# An antibody Fv against a nucleotidyltransferase domain protein

The target was a nucleotidyltransferase domain-containing protein from unclassified Elusimicrobiota.

Target sequence: MNDSEKLKEQTGIIIKTVLKYYPDVQAVYLFGSHGSADERPDSDIDIAVLFSPPSAGRIGALSMSDLKFELEEALGRKADVVNLRLMNTIFQKEIIEADERIYCADEYRADEFEMLTISKYQRLNEERRGIIDSVLAGGNFYNL

Starting Fv: VH: EVQLVESGGGLVQPGGSLRLSCAASGYIGKKLQIHWVRQAPGKGLEWVGYNILGSGKTNYNEKFKGRFTISSDKSKNTAYLQMNSLRAEDTAVYYCSRGRNNQPPYYWGQGTLVTVSS VL: DIQMTQSPSSLSASVGDRVTITCRASQAISFFLAWYQQKPGKAPKLLIYSASQLKTGVPSRFSGSGSGTDFTLTISSLQPEDFATYYCQELYSSPYTFGQGTKVEIK

In silico complex, binder last:
Amino acid sequence: MNDSEKLKEQTGIIIKTVLKYYPDVQAVYLFGSHGSADERPDSDIDIAVLFSPPSAGRIGALSMSDLKFELEEALGRKADVVNLRLMNTIFQKEIIEADERIYCADEYRADEFEMLTISKYQRLNEERRGIIDSVLAGGNFYNL
Amino acid sequence: EVQLVESGGGLVQPGGSLRLSCAASGYIGKKLQIHWVRQAPGKGLEWVGYNILGSGKTNYNEKFKGRFTISSDKSKNTAYLQMNSLRAEDTAVYYCSRGRNNQPPYYWGQGTLVTVSS
Amino acid sequence: DIQMTQSPSSLSASVGDRVTITCRASQAISFFLAWYQQKPGKAPKLLIYSASQLKTGVPSRFSGSGSGTDFTLTISSLQPEDFATYYCQELYSSPYTFGQGTKVEIK
């Protein structure tokens, strides 16, 4: 009945369902508002699934997957399910920053993904900083 | 690669105090938990509690709350177990381990021995 | 508090034997259960998490099953390195209680 027990039960359903369809999953993350104090029972659930690089390519998008539909039936809520490796670096960084990793098959592999994503994000910011600094120094935005 | 190294064990008299340290290396996620588990000689494993290294939030086995205090220093990636009013039955190997919500500890330290004896 | 009862408390077996260890929770814990192996003088090693999921690097002769209150660890063909003490742990609610342990000895 309490919010902690309800979250534990929902987490269990999510992990079990993901493993049913994808036993080789590396990690499962929640993102968005779920798991927070502001989450309502009928809120959408946002789920990111981490596969190995070869499996991510083979599996592709999860938006029309049997996994998504079974999750929605089991939870009684709408679910957005994404293939995390196929998302852009900025999105991946947001997931990692929220740090709601609810399942991990191998902590080394999941930590490796997170560290590499942080590194890629830092490189992306350095590249963008150079462009921004050039605009500010040059005073001519349209020459970009 | 993650490593956990406990330190601070030793011999202490009943009624004394001791602080154990658990130094974590490697990647530290925002919600990483450091658990303390003890094992008296010839006995089983007993969960003491954890803290979330990043936020400092704690969770205790009520058996130890009041005598044992779990804390951390995020700048050193180190968790601490402060043990006060020690008794002979607190004699044990104390392990730290690394976990996350809904998952068991994957990585364990080697343990540090605490002996409470006159 | 959830009590975890392991059985048997000890057993003797030969290399090649099938070994079964059970763990019973005093209340339903879904699948939030882990199994550990511990050798003398060493830290515990995680074998199984989420009742049935094999940790990467653990030999496939280990398997876990069960949900709710009754859980089983099975070693399909015991090897010399498997003589150890095995513990279950519930991860459903604090305090996260361990079973009393099952010592597997050479016959």

The site comprised an N-terminal helix (E5 to L19), an acidic loop and adjoining strand (D99 to C104), and a later helical stretch (E107 to I118). Binder residues carry H: or L: for the heavy or light chain, target residues have no prefix, and numbering is sequential along each chain.

All structures and outcomes were computed predictions for the interface, not measurements. Each trial was made from, and compared with, the best design so far, called the reference.

## The acidic face and the N-terminal helix

Trial 1 introduced H:Y106R/L:P95S. H:Y106, in CDR-H3, lay against E107 and hydrogen-bonded to the C104 backbone, while L:P95 had no lasting target contact. The prediction flagged the pair as probably tighter than the reference, and both were kept. Arginine preserved the tyrosine's contacts, and H:Q103 gained a hydrogen bond to the R101 backbone. A positive charge may have suited the neighbourhood of E107, although the serine could have acted indirectly.

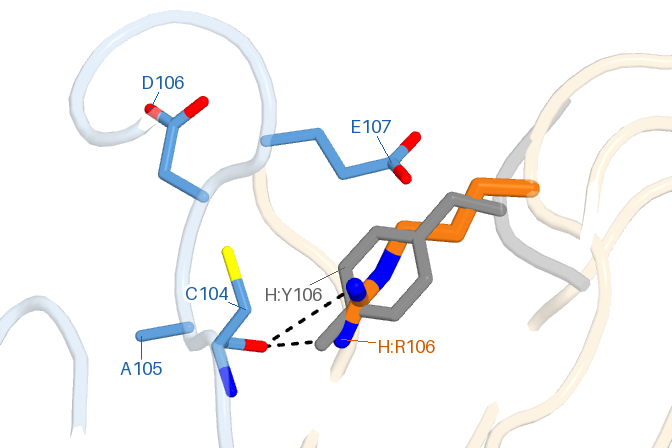
H:Y106R beside C104, A105, D106 and E107, with the old side chain gray, the new one orange and target residues blue. These views use one predicted model apiece and draw its polar contacts as dashes; the text goes by what most predictions agree on, which may be fewer bonds.

Trial 2 made H:Y27I/H:L32I in CDR-H1. H:Y27 rested on D111, E114, M115 and I118 and hydrogen-bonded to E114, whereas H:L32 only grazed D99. Set against the reference, the variant's predicted binding was far inferior. It could not be placed reliably on the target, so its contacts were unknown. Isoleucine lacks both the broad ring and the hydroxyl of tyrosine, a plausible cause.

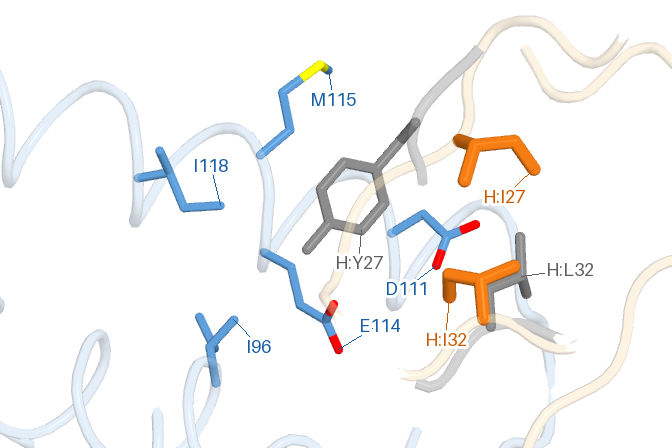
H:Y27I/H:L32I with I96, D111, E114, M115 and I118.

Trial 3 made L:Y92W/L:S94D in CDR-L3. L:Y92 met K8 through packing and a backbone hydrogen bond, and L:S94 had no regular partner on the target. The mutations left the modelled hold tighter and were carried forward. Tryptophan retained both K8 interactions and reached E5 and E9, while the aspartate stayed unengaged. The larger ring probably covered more of the helix, though its effect was not isolated.

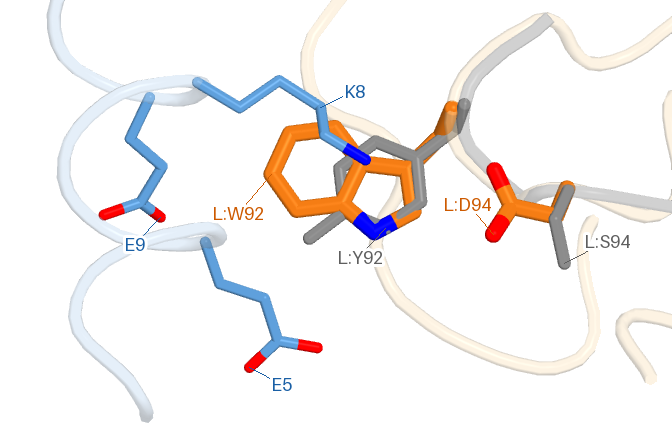
L:Y92W/L:S94D with E5, K8 and E9.

## The acidic loop and its surroundings

Trial 4 tested H:Y27F/H:K31Y. H:Y27 still lay along the later helix, bonded to E114. H:K31 touched D99 and E100, with a backbone hydrogen bond to the first and a salt bridge to the second. Against the reference, the computed result was far worse. No dependable binding geometry emerged. Removing both the hydroxyl that bonded E114 and the charge that paired with E100 may have unseated CDR-H1.

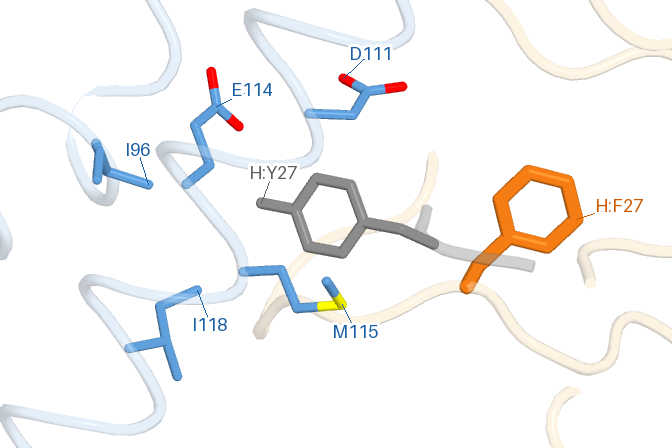
H:Y27F with I96, D111, E114, M115 and I118.

Trial 5 combined H:K31S/H:R106K, replacing the lysine paired with E100 and the arginine that lay on E107 and bonded to the C104 and A105 backbones. In this binder, the pair was predicted to reduce binding sharply. The placement of the Fv was uncertain. Serine cannot form a salt bridge, and lysine offers fewer hydrogen-bonding options than arginine, so either change could have been responsible.

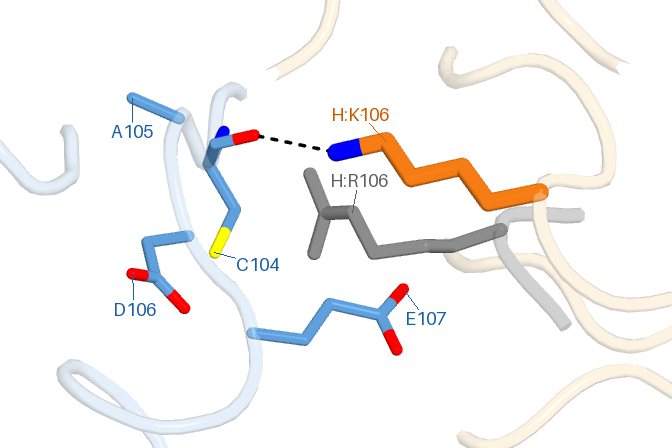
H:R106K with C104, A105, D106 and E107.

## The margins of the site

Trial 6 introduced H:N102Q/L:K55Q. H:N102 leaned on K8, and L:K55 made no persistent contact. The variant was flagged as probably tighter in the prediction and became the reference. H:Q102 remained on K8, and L:Q55 brushed A105. Packing appeared between H:Q103 and Y103, L:F32 and I15, and L:Y49 and A105, while losses included a salt bridge from H:K30 to E97. The benefit may have come from this resettling of neighbours.

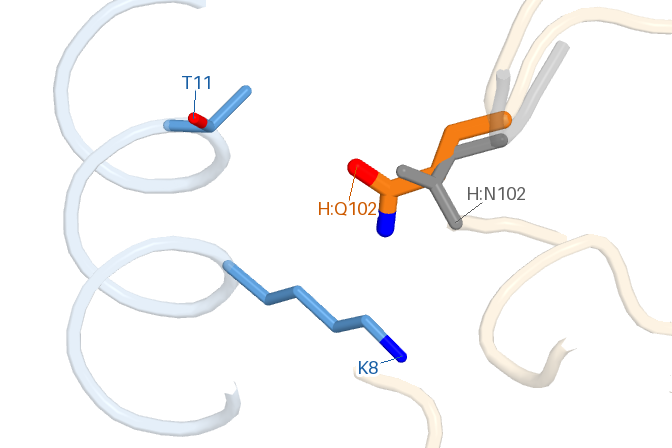
H:N102Q with K8 and T11.

Trial 7 made H:L32R/L:F31K. H:L32 scarcely reached D99, but L:F31 covered G12, I15 and K16. Compared with the reference, modelled binding proved far inferior, and no convincing complex was obtained. Lysine would be expected to fit poorly on a partly nonpolar patch beside the positive K16, and arginine might have disturbed CDR-H1.

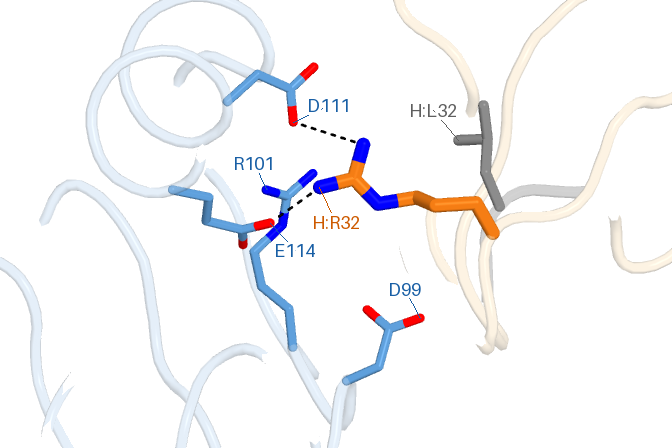
H:L32R with D99, R101, D111 and E114.

## The strand and E107

Trial 8 tested H:P104S/H:R106Y. H:P104 made only glancing contact with E107. In this reference, H:R106 lay against E107, formed a salt bridge with it and bonded to the C104 backbone. The mutations left the predicted hold much looser. The restored tyrosine contacted E107 and made a backbone hydrogen bond to it, but the salt bridge and C104 bond were gone. These losses, perhaps with greater loop flexibility from serine, apparently outweighed new salt bridges from H:R100 to D111 and E114.

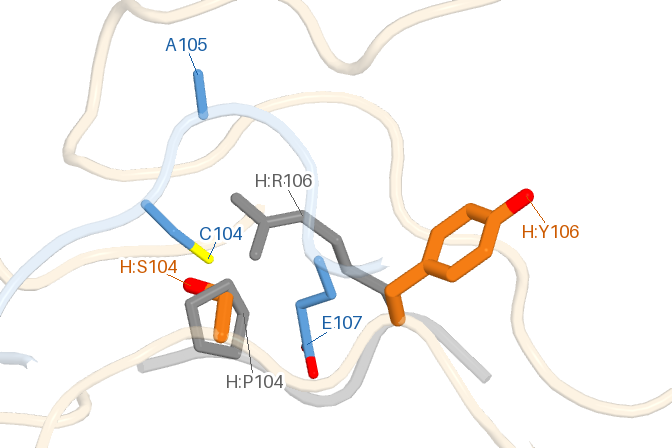
H:P104S/H:R106Y with C104, A105 and E107.

Trial 9 made H:R106I/L:Y49W, changing the same arginine and a framework tyrosine that touched Y103 and A105 and hydrogen-bonded to Y103. The computed comparison with the reference came out worse. Isoleucine kept only the packing against E107. Tryptophan reached I15, L19 and Y103 without a hydrogen bond, and L:F31 lost G12 and I15. Added nonpolar surface seemed a poor exchange for polar interactions.

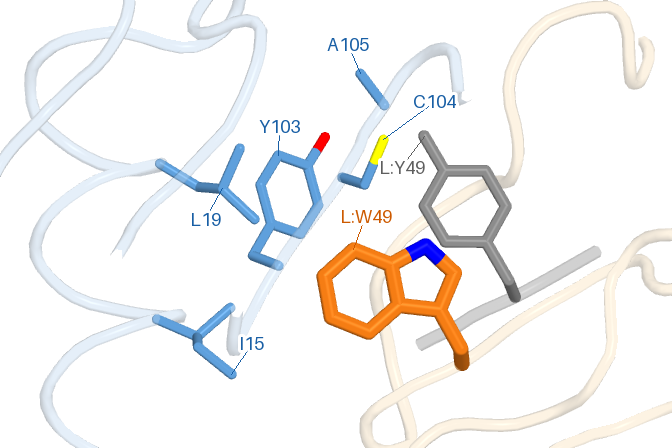
L:Y49W with I15, L19, Y103, C104 and A105.

## The light chain along the N-terminal helix

Trial 10 combined H:R100K/L:W92L. H:R100 paired with D99 while lying against the like-charged R101, and L:W92 covered K8 and E9. In this Fv, the changes greatly reduced predicted binding. Lysine retained the arginine's contacts, and leucine touched E5 and K8, keeping the backbone bond but losing E9. Smaller side chains may have filled the interface less well, but the contacts did not explain so large a drop.

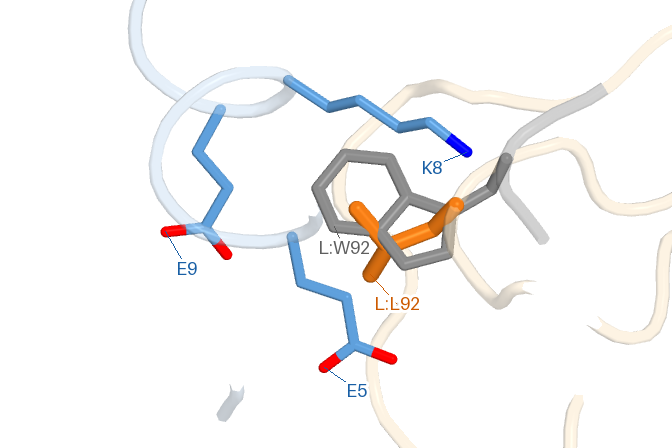
L:W92L with E5, K8 and E9.

Trial 11 introduced H:N101K/L:F31I. H:N101 had no stable contact, and L:F31 sat over G12, I15 and K16. The prediction marked the pair as probably tighter than the reference, and both were adopted. Isoleucine covered the same residues, while L:F32 gained T11 and L:W92 gained E5. The more compact side chain may have let its neighbours settle onto the helix. H:K101 found no partner, although longer-range attraction to the acidic target remained possible.

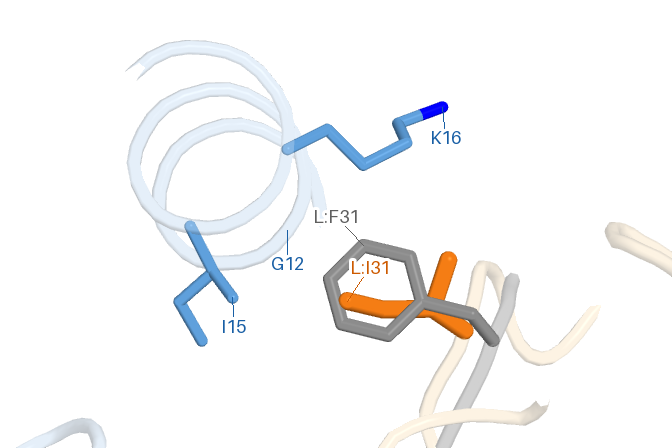
L:F31I with G12, I15 and K16.

## The heavy-chain loops around D99

Trial 12 made H:K31L/L:I31F, replacing the lysine on D99 and E100 and the isoleucine on G12, I15 and K16. Set beside the reference, the variant had inferior computed binding. Leucine preserved the D99 contacts but lost E100. Phenylalanine occupied its former patch, and L:F32 lost T11. Both the missing salt bridge and the reversion could have contributed.

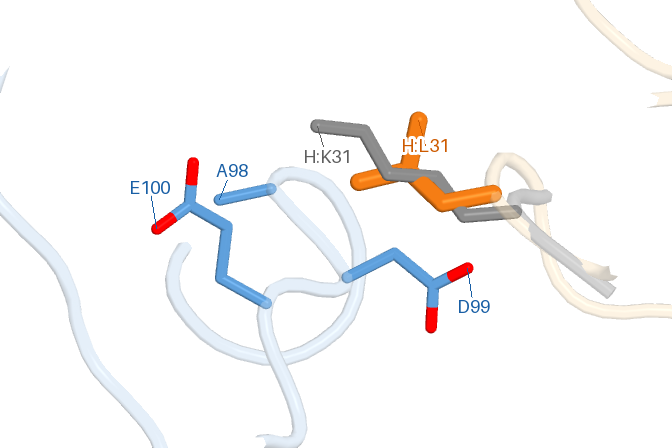
H:K31L with A98, D99 and E100.

Trial 13 tested H:G29A/L:Y96R. H:G29 just skimmed D99, and L:Y96 had no consistent target contact. The mutations left the modelled hold about as it was, and the reference was retained. Alanine also only skimmed D99, and arginine engaged nothing on the target, suggesting that both positions were peripheral.

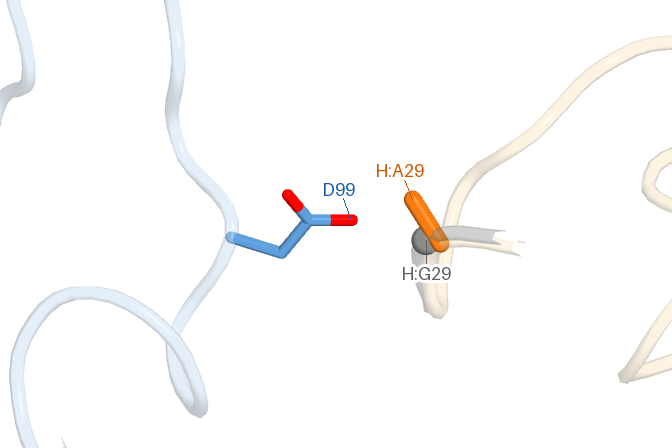
H:G29A with D99.

Trial 14 made H:R98H/H:R100K. H:R98 formed a salt bridge with D111, and H:R100 formed one with D99 while touching R101. Relative to the reference, the predicted result was worse. Histidine packed against and hydrogen-bonded to E107 but gave up the D111 bridge. Lysine kept D99 and left R101, and CDR-H1 lost packing against D99, E100 and I118. The shorter, largely neutral histidine probably replaced arginine poorly, though H:R100K had also been part of an earlier unfavourable pair.

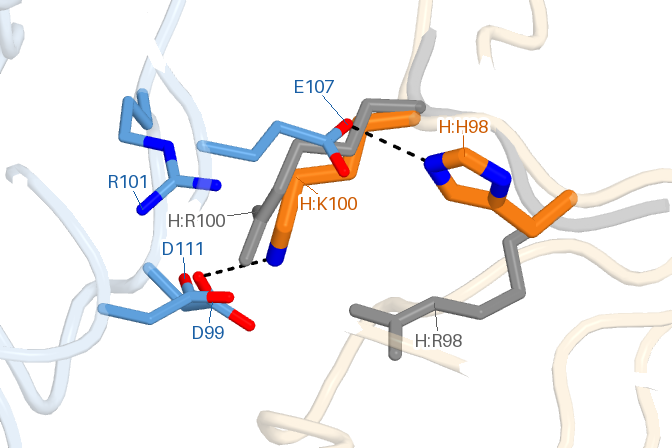
H:R98H/H:R100K with D99, R101, E107 and D111.

## The whole interface

The best design came from trial 11 and was predicted to bind far better than the start. It carried H:N101K/H:N102Q/H:Y106R and L:F31I/L:K55Q/L:Y92W/L:S94D/L:P95S.

Final Fv: VH: EVQLVESGGGLVQPGGSLRLSCAASGYIGKKLQIHWVRQAPGKGLEWVGYNILGSGKTNYNEKFKGRFTISSDKSKNTAYLQMNSLRAEDTAVYYCSRGRKQQPPRYWGQGTLVTVSS VL: DIQMTQSPSSLSASVGDRVTITCRASQAISIFLAWYQQKPGKAPKLLIYSASQLQTGVPSRFSGSGSGTDFTLTISSLQPEDFATYYCQELWSDSYTFGQGTKVEIK

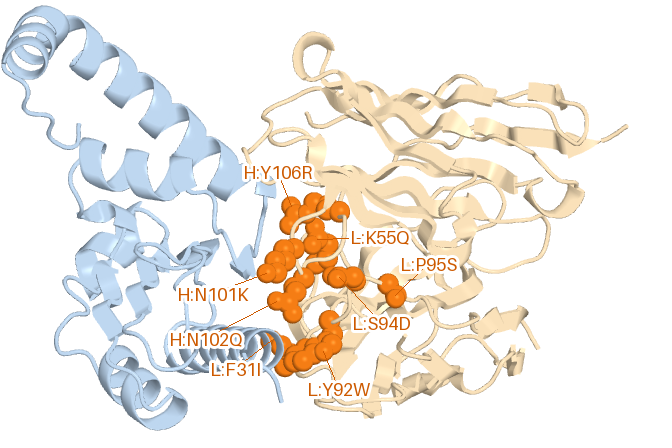
The final complex, with the target pale blue, the binder pale orange and side chains that differ from the start as orange spheres.

Because mutations always came in pairs, preferences at single positions remained inferences. Against the acidic face, the predictions favoured long, positive side chains: H:K31 at E100, H:R98 at D111, H:R100 at D99 and H:R106 beside E107. They also favoured keeping H:Y27, with its ring on the later helix and its hydrogen bond to E114. Along the strand, H:Q103 and L:Y49 supplied further hydrogen bonds.

On the N-terminal helix, the predictions favoured fitted nonpolar surfaces, with a broad tryptophan at L:92 and a compact isoleucine at L:31 beside L:F32. They disfavoured variants that replaced H:Y27, removed those heavy-chain positive charges or swapped the interface arginines for lysine, as well as those that shrank L:W92, enlarged L:Y49 or placed positive charges at H:32 and L:31.